User: A glycine, with no side chain at all, sits among the valines and isoleucine of a helix in my target, a bacterial Peptidase M15C domain-containing protein. How does my 67-residue minibinder meet that surface?

Target: MKLSEKQRKFTVMVGNFVIWAHGEGYELTYGHAWRDKETQARLVEKGLSKTLDSKHCDRLAIDFNLFVDGQYTDDKEAYRPLGEYWEGIGGRWGGRFGVEPANYGTEVGWDAGHFEFGG

Starting binder: SYSMDDAIILVSEMLLSGFSLPEALAELQRDLAEETSPARRSLLQMMIGLAQEGIRRGKRRRGEPVQ

In silico complex, binder last:
Amino acid sequence: MKLSEKQRKFTVMVGNFVIWAHGEGYELTYGHAWRDKETQARLVEKGLSKTLDSKHCDRLAIDFNLFVDGQYTDDKEAYRPLGEYWEGIGGRWGGRFGVEPANYGTEVGWDAGHFEFGG
Amino acid sequence: SYSMDDAIILVSEMLLSGFSLPEALAELQRDLAEETSPARRSLLQMMIGLAQEGIRRGKRRRGEPVQ
Repeated sequence: MKLSEKQRKFTVMVGNFVIWAHGEGYELTYGHAWRDKETQARLVEKGLSKTLDSKHCDRLAIDFNLFVDGQYTDDKEAYRPLGEYWEGIGGRWGGRFGVEPANYGTEVGWDAGHFEFGG
Repeated sequence: SYSMDDAIILVSEMLLSGFSLPEALAELQRDLAEETSPARRSLLQMMIGLAQEGIRRGKRRRGEPVQ
């Protein structure tokens, strides 16, 4: 699949996700959607990212801030229903990063607000 | 012509720009009342349908009556 095809599919996936989330009583605001390679390299140097090939650099990832009943939350577990919906439509959720599969039911990884194309 | 994918993208953009689903629905209904292009009317109707379904989903989650 070509990059532009992935990007178009990703865009529609994000659209469906946002509409679904708002219908369920979640509200989302943008975090980072695209990130240049130089910025990504600085994040890796600072220990804030683990890869030079972040999906943000390909426009195949987006970060969201989460509001539940109008209140901002940084609780990683609050993202779990959103992460599971995203996985259910074929996406890859940052809440799995750094978590052994056996612990998926009890632990949320280090990037709970990160949502990326799964292919 | 416009697809359901176009409608999905545009409604999501309204929500991300700060509209609630009821606010988005109200805005789209006002736009539809003034729109004369058949293609744009069809797009607005798809967008309205998406907003309405989102509202109905929220009502079911809260235990409220749905239409």

Expert: That glycine is target G15. The binder's first helix lies across it and the nearby V12, V18 and I19. The second helix reaches target H22, and the third meets target W20, G23 and E24. All structures and outcomes here are predictions, with no measured affinities behind them. Each mutant is compared with the parent sequence, meaning the best design so far.

User: What does L15Y do?

Expert: Binder L15, in the first helix, rests against target V18, I19 and H22. The mutant ranks far worse. It has no reliable bound arrangement, and the larger, more polar tyrosine probably suits this mostly nonpolar patch less well.

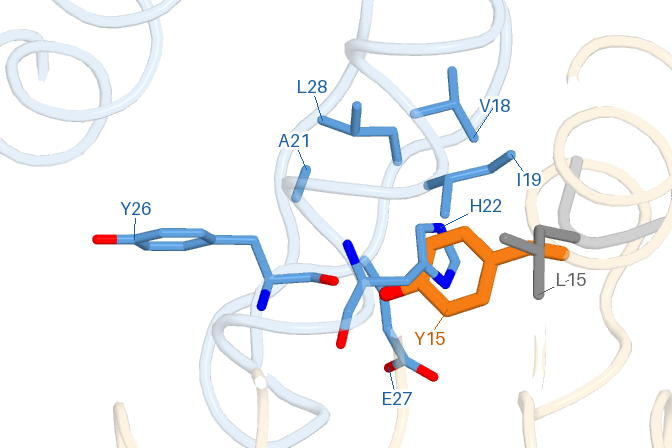
L15Y is laid onto the parent's pose near target V18, I19 and H22, with the old side chain gray, the new one orange and target residues blue. Throughout, dashed lines are the polar contacts of just the one model drawn; the text counts only contacts that most of the models share.

User: What about I8N, V11L and L50I together?

Expert: Binder I8 covers target G15, N16 and I19, while binder V11 contacts I19 and L50 just grazes it. Predicted affinity is much lower. The binder cannot be placed with confidence. A polar asparagine may cover the glycine poorly, but the three effects cannot be separated.

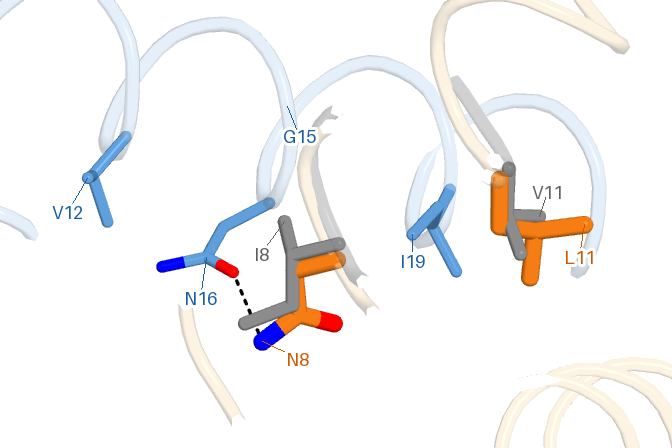
I8N and V11L are shown with target V12, G15, N16 and I19.

User: And I8Y, I9W and L15Q?

Expert: Binder I8 and L15 flank target I19, and binder I9 lies against target T11 and V12. The combination is computed to be strongly unfavorable. No dependable complex emerges. The large rings may crowd the target helix, and glutamine gives up nonpolar surface.

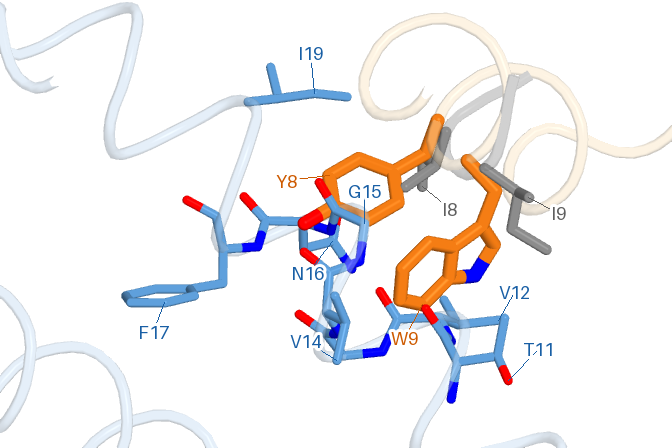
I9W and I8Y are laid onto the parent's pose beside target T11, V12, G15 and I19.

User: How does S12A fare?

Expert: Binder S12, in the first helix, faces target G15 and V18. The modelled interaction gets stronger, and S12A enters the parent sequence. Alanine touches the same residues, so the likely benefit is staying small while shedding a hydroxyl that is costly to bury.

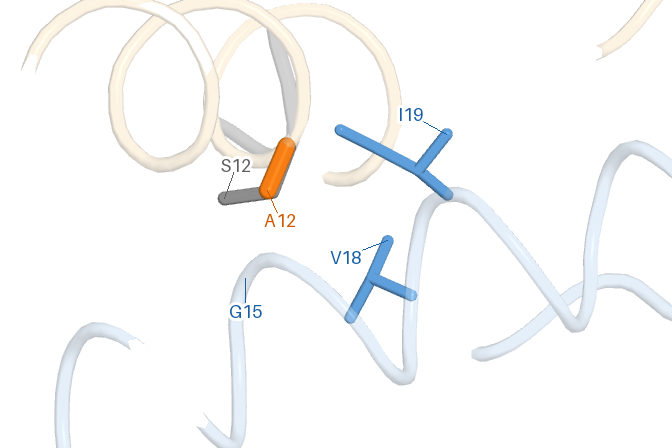
S12A is shown opposite target G15, V18 and I19.

User: What happens with E13D, F19Y and G58Q?

Expert: Binder E13 in the first helix and F19 in the following loop have no steady target contact, while G58 in the third helix makes a backbone hydrogen bond with target G23. This mutant ranks better, and all three replacements carry forward. Q58 keeps that bond, rests on G23 and hydrogen bonds to the backbone of target H22. D13 and Y19 brush target Y30 and H22, respectively. The glutamine is a plausible contributor, but its effect is not isolated.

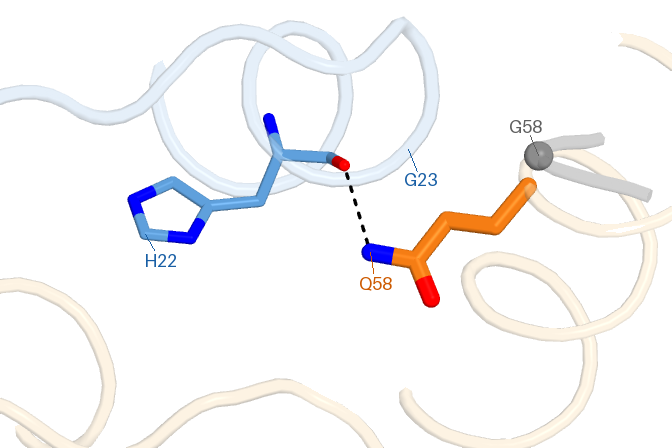
G58Q is shown with target H22 and G23.

User: What about L21Q?

Expert: Binder L21, in the second helix, leans on target H22. Predicted affinity is far lower. Glutamine only skims target I19, H22 and G23, suggesting that a polar amide cannot replace the leucine's nonpolar packing.

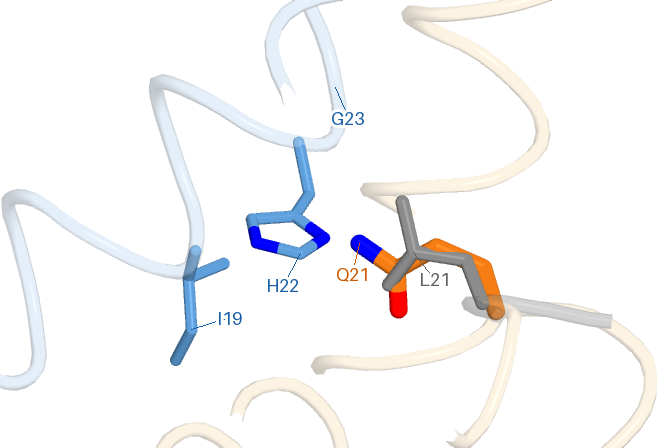
L21Q is shown near target I19, H22 and G23.

User: And L21F?

Expert: This replaces the same leucine against target H22. It is computed to be favorable and joins the parent sequence. Phenylalanine contacts both target I19 and H22, probably because its broad ring can span them. Elsewhere, binder R61 gains contact with target G25, while binder Q58 loses its backbone bond to target G23.

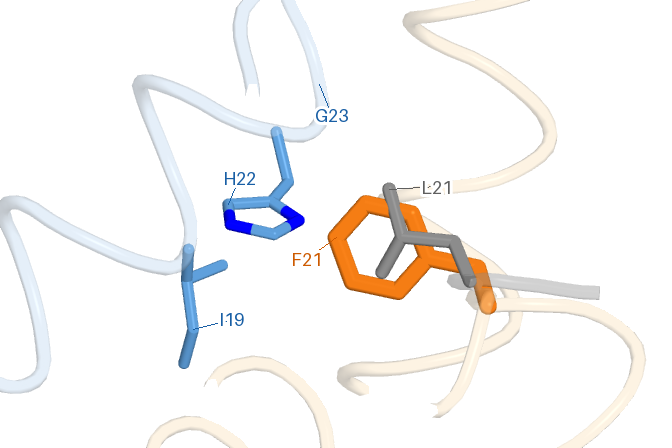
L21F is shown near target I19, H22 and G23.

User: What does A12Q do?

Expert: Binder A12 sits against target G15 and V18. The mutant ranks far worse. Its placement is uncertain, and the likely cause is too little room for glutamine where the helices approach closely.

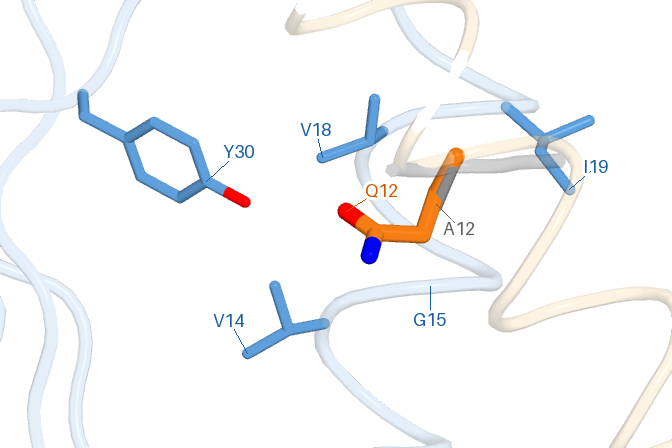
A12Q is shown with target G15, V18, I19 and Y30.

User: How about I9D, A12R and R57P?

Expert: Binder I9 touches target T11 and V12, and A12 faces target G15 and V18. Binder R57 lies along target W20, G23 and E24, forming a salt bridge with E24. The modelled interaction gets much weaker. No trustworthy arrangement is found. Charges on the nonpolar face, crowding at the glycine and a proline in the third helix could each contribute.

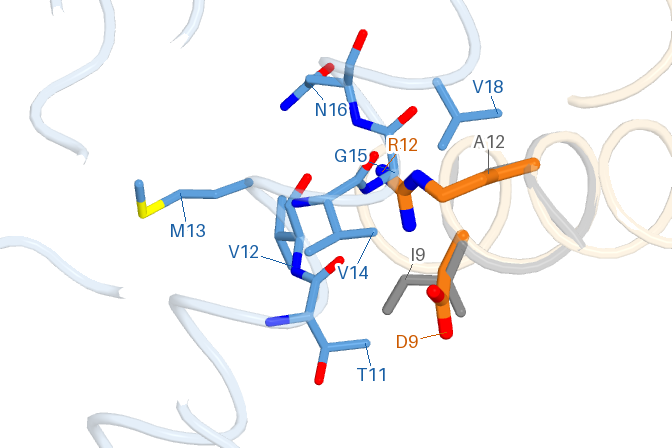
A12R and I9D are laid onto the parent's pose by target T11, V12, G15 and V18.

User: What about D5F?

Expert: Binder D5, early in the first helix, touches target V12. Predicted affinity is lower. Phenylalanine keeps that contact and binder L16 gains target T29, but binder I9 loses V12, and R61 loses target G25 and a salt bridge it has in the parent with target D69. The ring may shift how the binder sits.

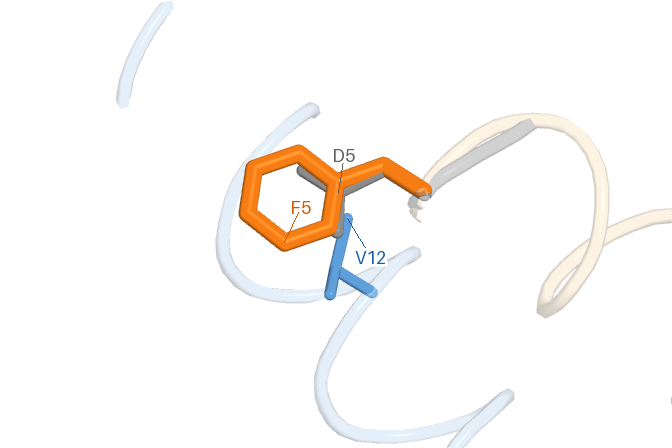
D5F is shown at target V12, with the old binder laid onto the new pose.

User: And I8V?

Expert: Binder I8 covers target G15, N16 and I19. The ranking is essentially unchanged, so the parent sequence keeps isoleucine. Valine reaches the same residues, and binder F21 adds target G23. A slightly shorter nonpolar side chain apparently suffices.

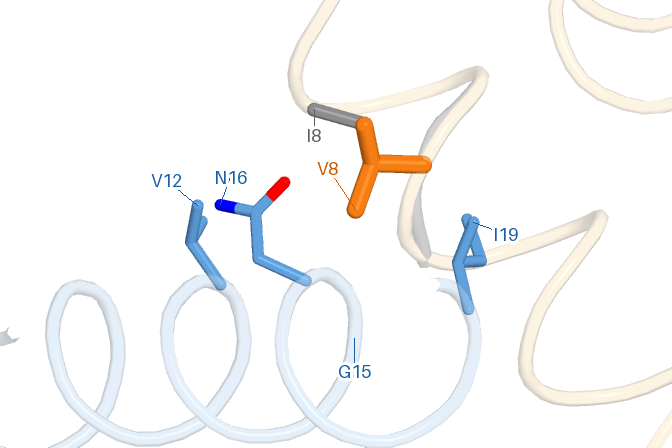
I8V is shown with target V12, G15, N16 and I19.

User: What do L16F, L50F and R57H do?

Expert: Binder L16 nestles among target V18, L28, Y30 and F64. Binder L50 grazes target I19, and R57 pairs with target E24. The set is computed to be highly unfavorable. F16 adds target T29, F50 has no steady contact, and H57 trades the salt bridge for a hydrogen bond. Binder R61 also loses target G25 and D69. Lost charge pairing or added bulk may be responsible.

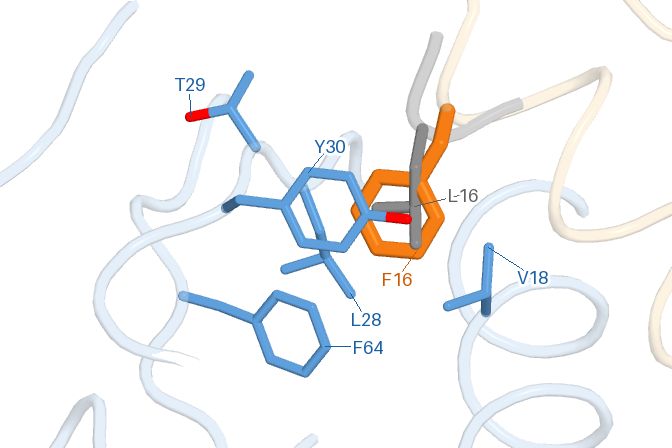
L16F is shown among target V18, L28, T29, Y30 and F64.

User: How does A12V fare?

Expert: Binder A12 meets target G15 and V18. Predicted affinity is much lower. The complex has no reliable geometry, which suggests that even valine is too wide here, since it branches right beside the backbone.

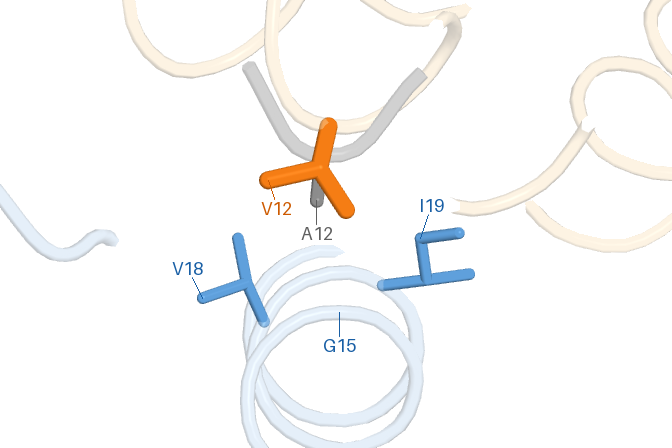
A12V is shown opposite target G15, V18 and I19.

User: What about I8L, A12G and R61L?

Expert: Binder I8 and A12 both cover target G15. Binder R61, in the third helix, hydrogen bonds to the backbone of target E24, touches G25 and pairs with D69. The modelled interaction stays about level, and the parent sequence stands. L8 and G12 make only light contacts, L61 retains just its packing against E24, and binder F21 adds target G23. The contacts do not explain why these losses cost so little.

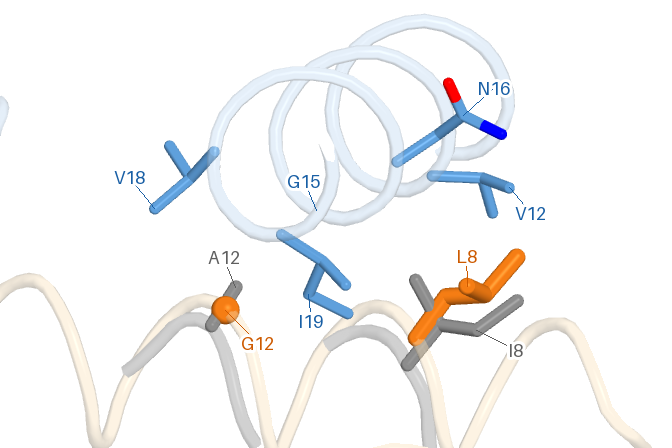
I8L and A12G are shown with target V12, G15, N16, V18 and I19.

User: And I8V, L15S and R61Y?

Expert: Binder I8 covers target G15, N16 and I19, L15 meets target V18, I19 and H22, and R61 reaches target E24, G25 and D69. This mutant ranks far worse. No convincing bound structure appears. Since I8V alone is neutral, suspicion falls on the small polar serine, the tyrosine, or both.

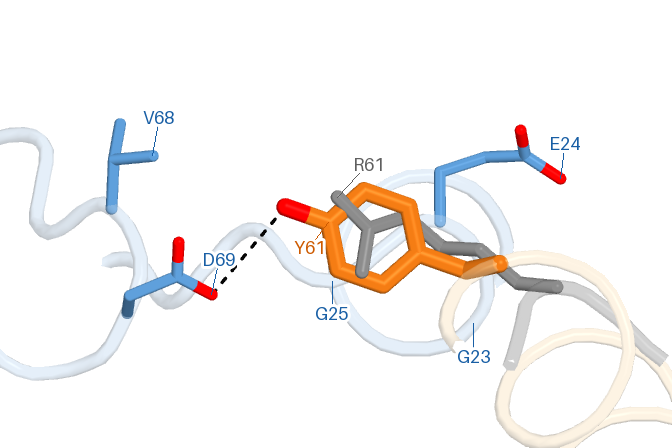
R61Y is shown near target E24, G25 and D69.

User: What does Q58H do?

Expert: Binder Q58 hydrogen bonds to the backbone of target H22 and rests on G23. The replacement is computed to be unfavorable. Histidine loses both contacts, although the backbone bond to G23 returns and binder F21 also reaches G23. The rigid ring probably cannot position a hydrogen bond as glutamine does.

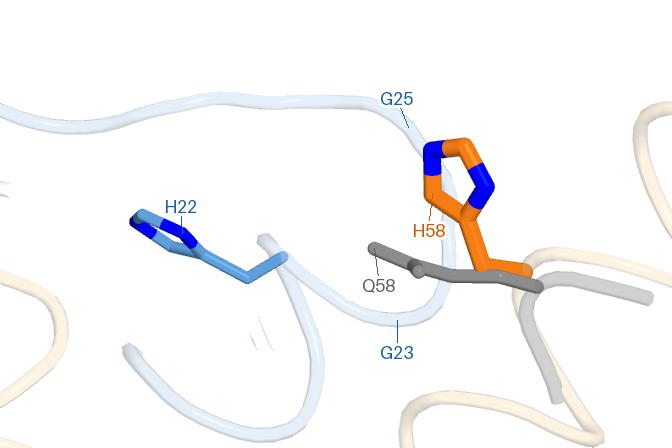
Q58H is shown with target H22, G23 and G25.

User: How about D5S?

Expert: Binder D5 lies against target V12. The modelled interaction gets weaker. Serine still touches V12, so the contacts offer no explanation. As phenylalanine also ranks worse, the negative charge may matter, perhaps by stabilizing the start of the helix.

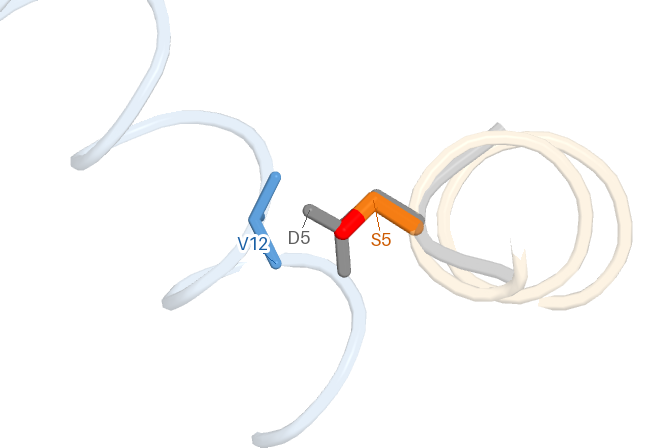
D5S is shown beside target V12.

User: What happens with L16M, F21K and R61Y?

Expert: Binder L16 contacts target V18, L28, Y30 and F64, F21 spans target I19 and H22, and R61 reaches target E24, G25 and D69. Predicted affinity is far lower. The binder's position is unresolved. Lysine at 21 may repeat glutamine's polarity problem, though the other replacements could share the blame.

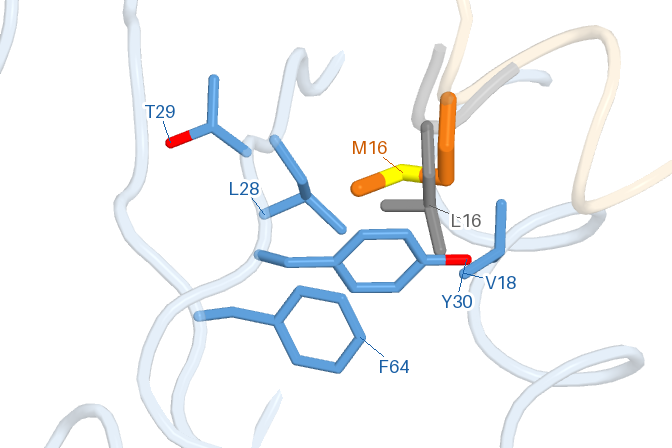
L16M is shown among target V18, L28, T29, Y30 and F64.

User: And L15Y, F21V and R57L?

Expert: Binder L15 and F21 share target I19 and H22, with L15 also on V18, while R57 contacts target W20, G23 and E24. The mutant ranks much worse. Y15 keeps the leucine's partners, but V21 touches only H22, L57 touches only G23, and binder R61 loses target G25. L15Y is already costly alone in the starting design, and reduced packing and the missing E24 salt bridge may add to that.

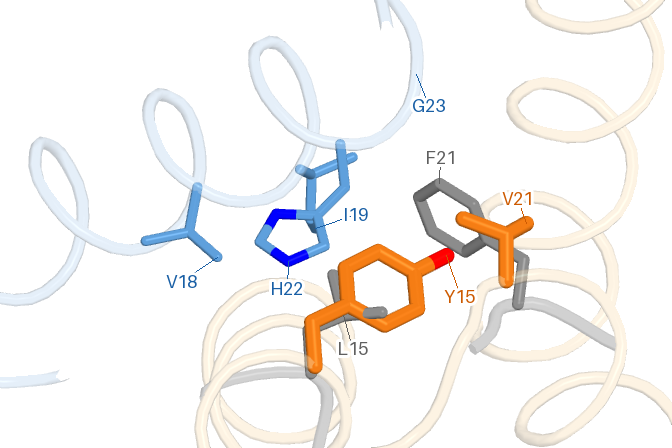
L15Y and F21V are shown with target V18, I19, H22 and G23.

User: Which design comes out best overall?

Expert: The one carrying S12A, E13D, F19Y, L21F and G58Q. It ranks far better than the start, and its interface is predicted with confidence.

Final binder: SYSMDDAIILVADMLLSGYSFPEALAELQRDLAEETSPARRSLLQMMIGLAQEGIRRQKRRRGEPVQ

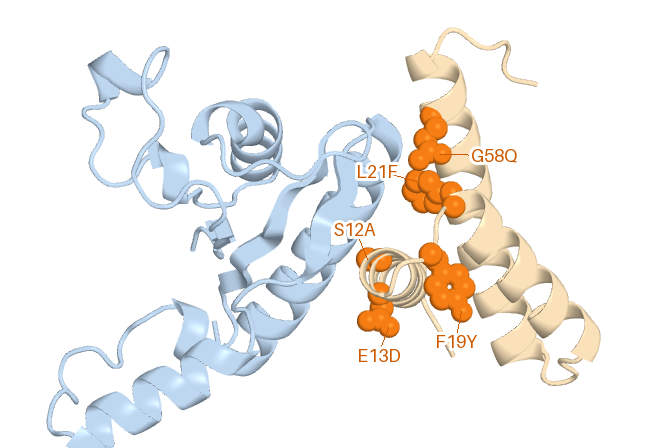
The whole final complex is shown with the target pale blue, the binder pale orange and side chains that differ from the start as orange spheres.

User: So what does this target want from a binder?

Expert: The predictions favor a nonpolar helix face fitted closely over target G15, with a tiny side chain at binder position 12. Alanine ranks above serine, and glycine is tolerated in one combination. Around it, they favor aliphatic residues: isoleucine or valine at 8, leucine at 15 against target V18, I19 and H22, and, on evidence from combined replacements only, binder I9, V11 and L16. At 21 they prefer phenylalanine, spanning target I19 and H22.

At the edges, they favor polar binder residues: aspartate at 5 and glutamine at 58, which reaches the backbone of target H22. Binder R57 and R61 pair with target E24 and D69, though neither is tested alone and R61 is lost in one neutral mutant.

By these predictions, the things to avoid are valine or longer side chains at 12, tyrosine at 15, a polar residue at 21, and combinations that put charged, polar or very bulky groups on the first helix's nonpolar face.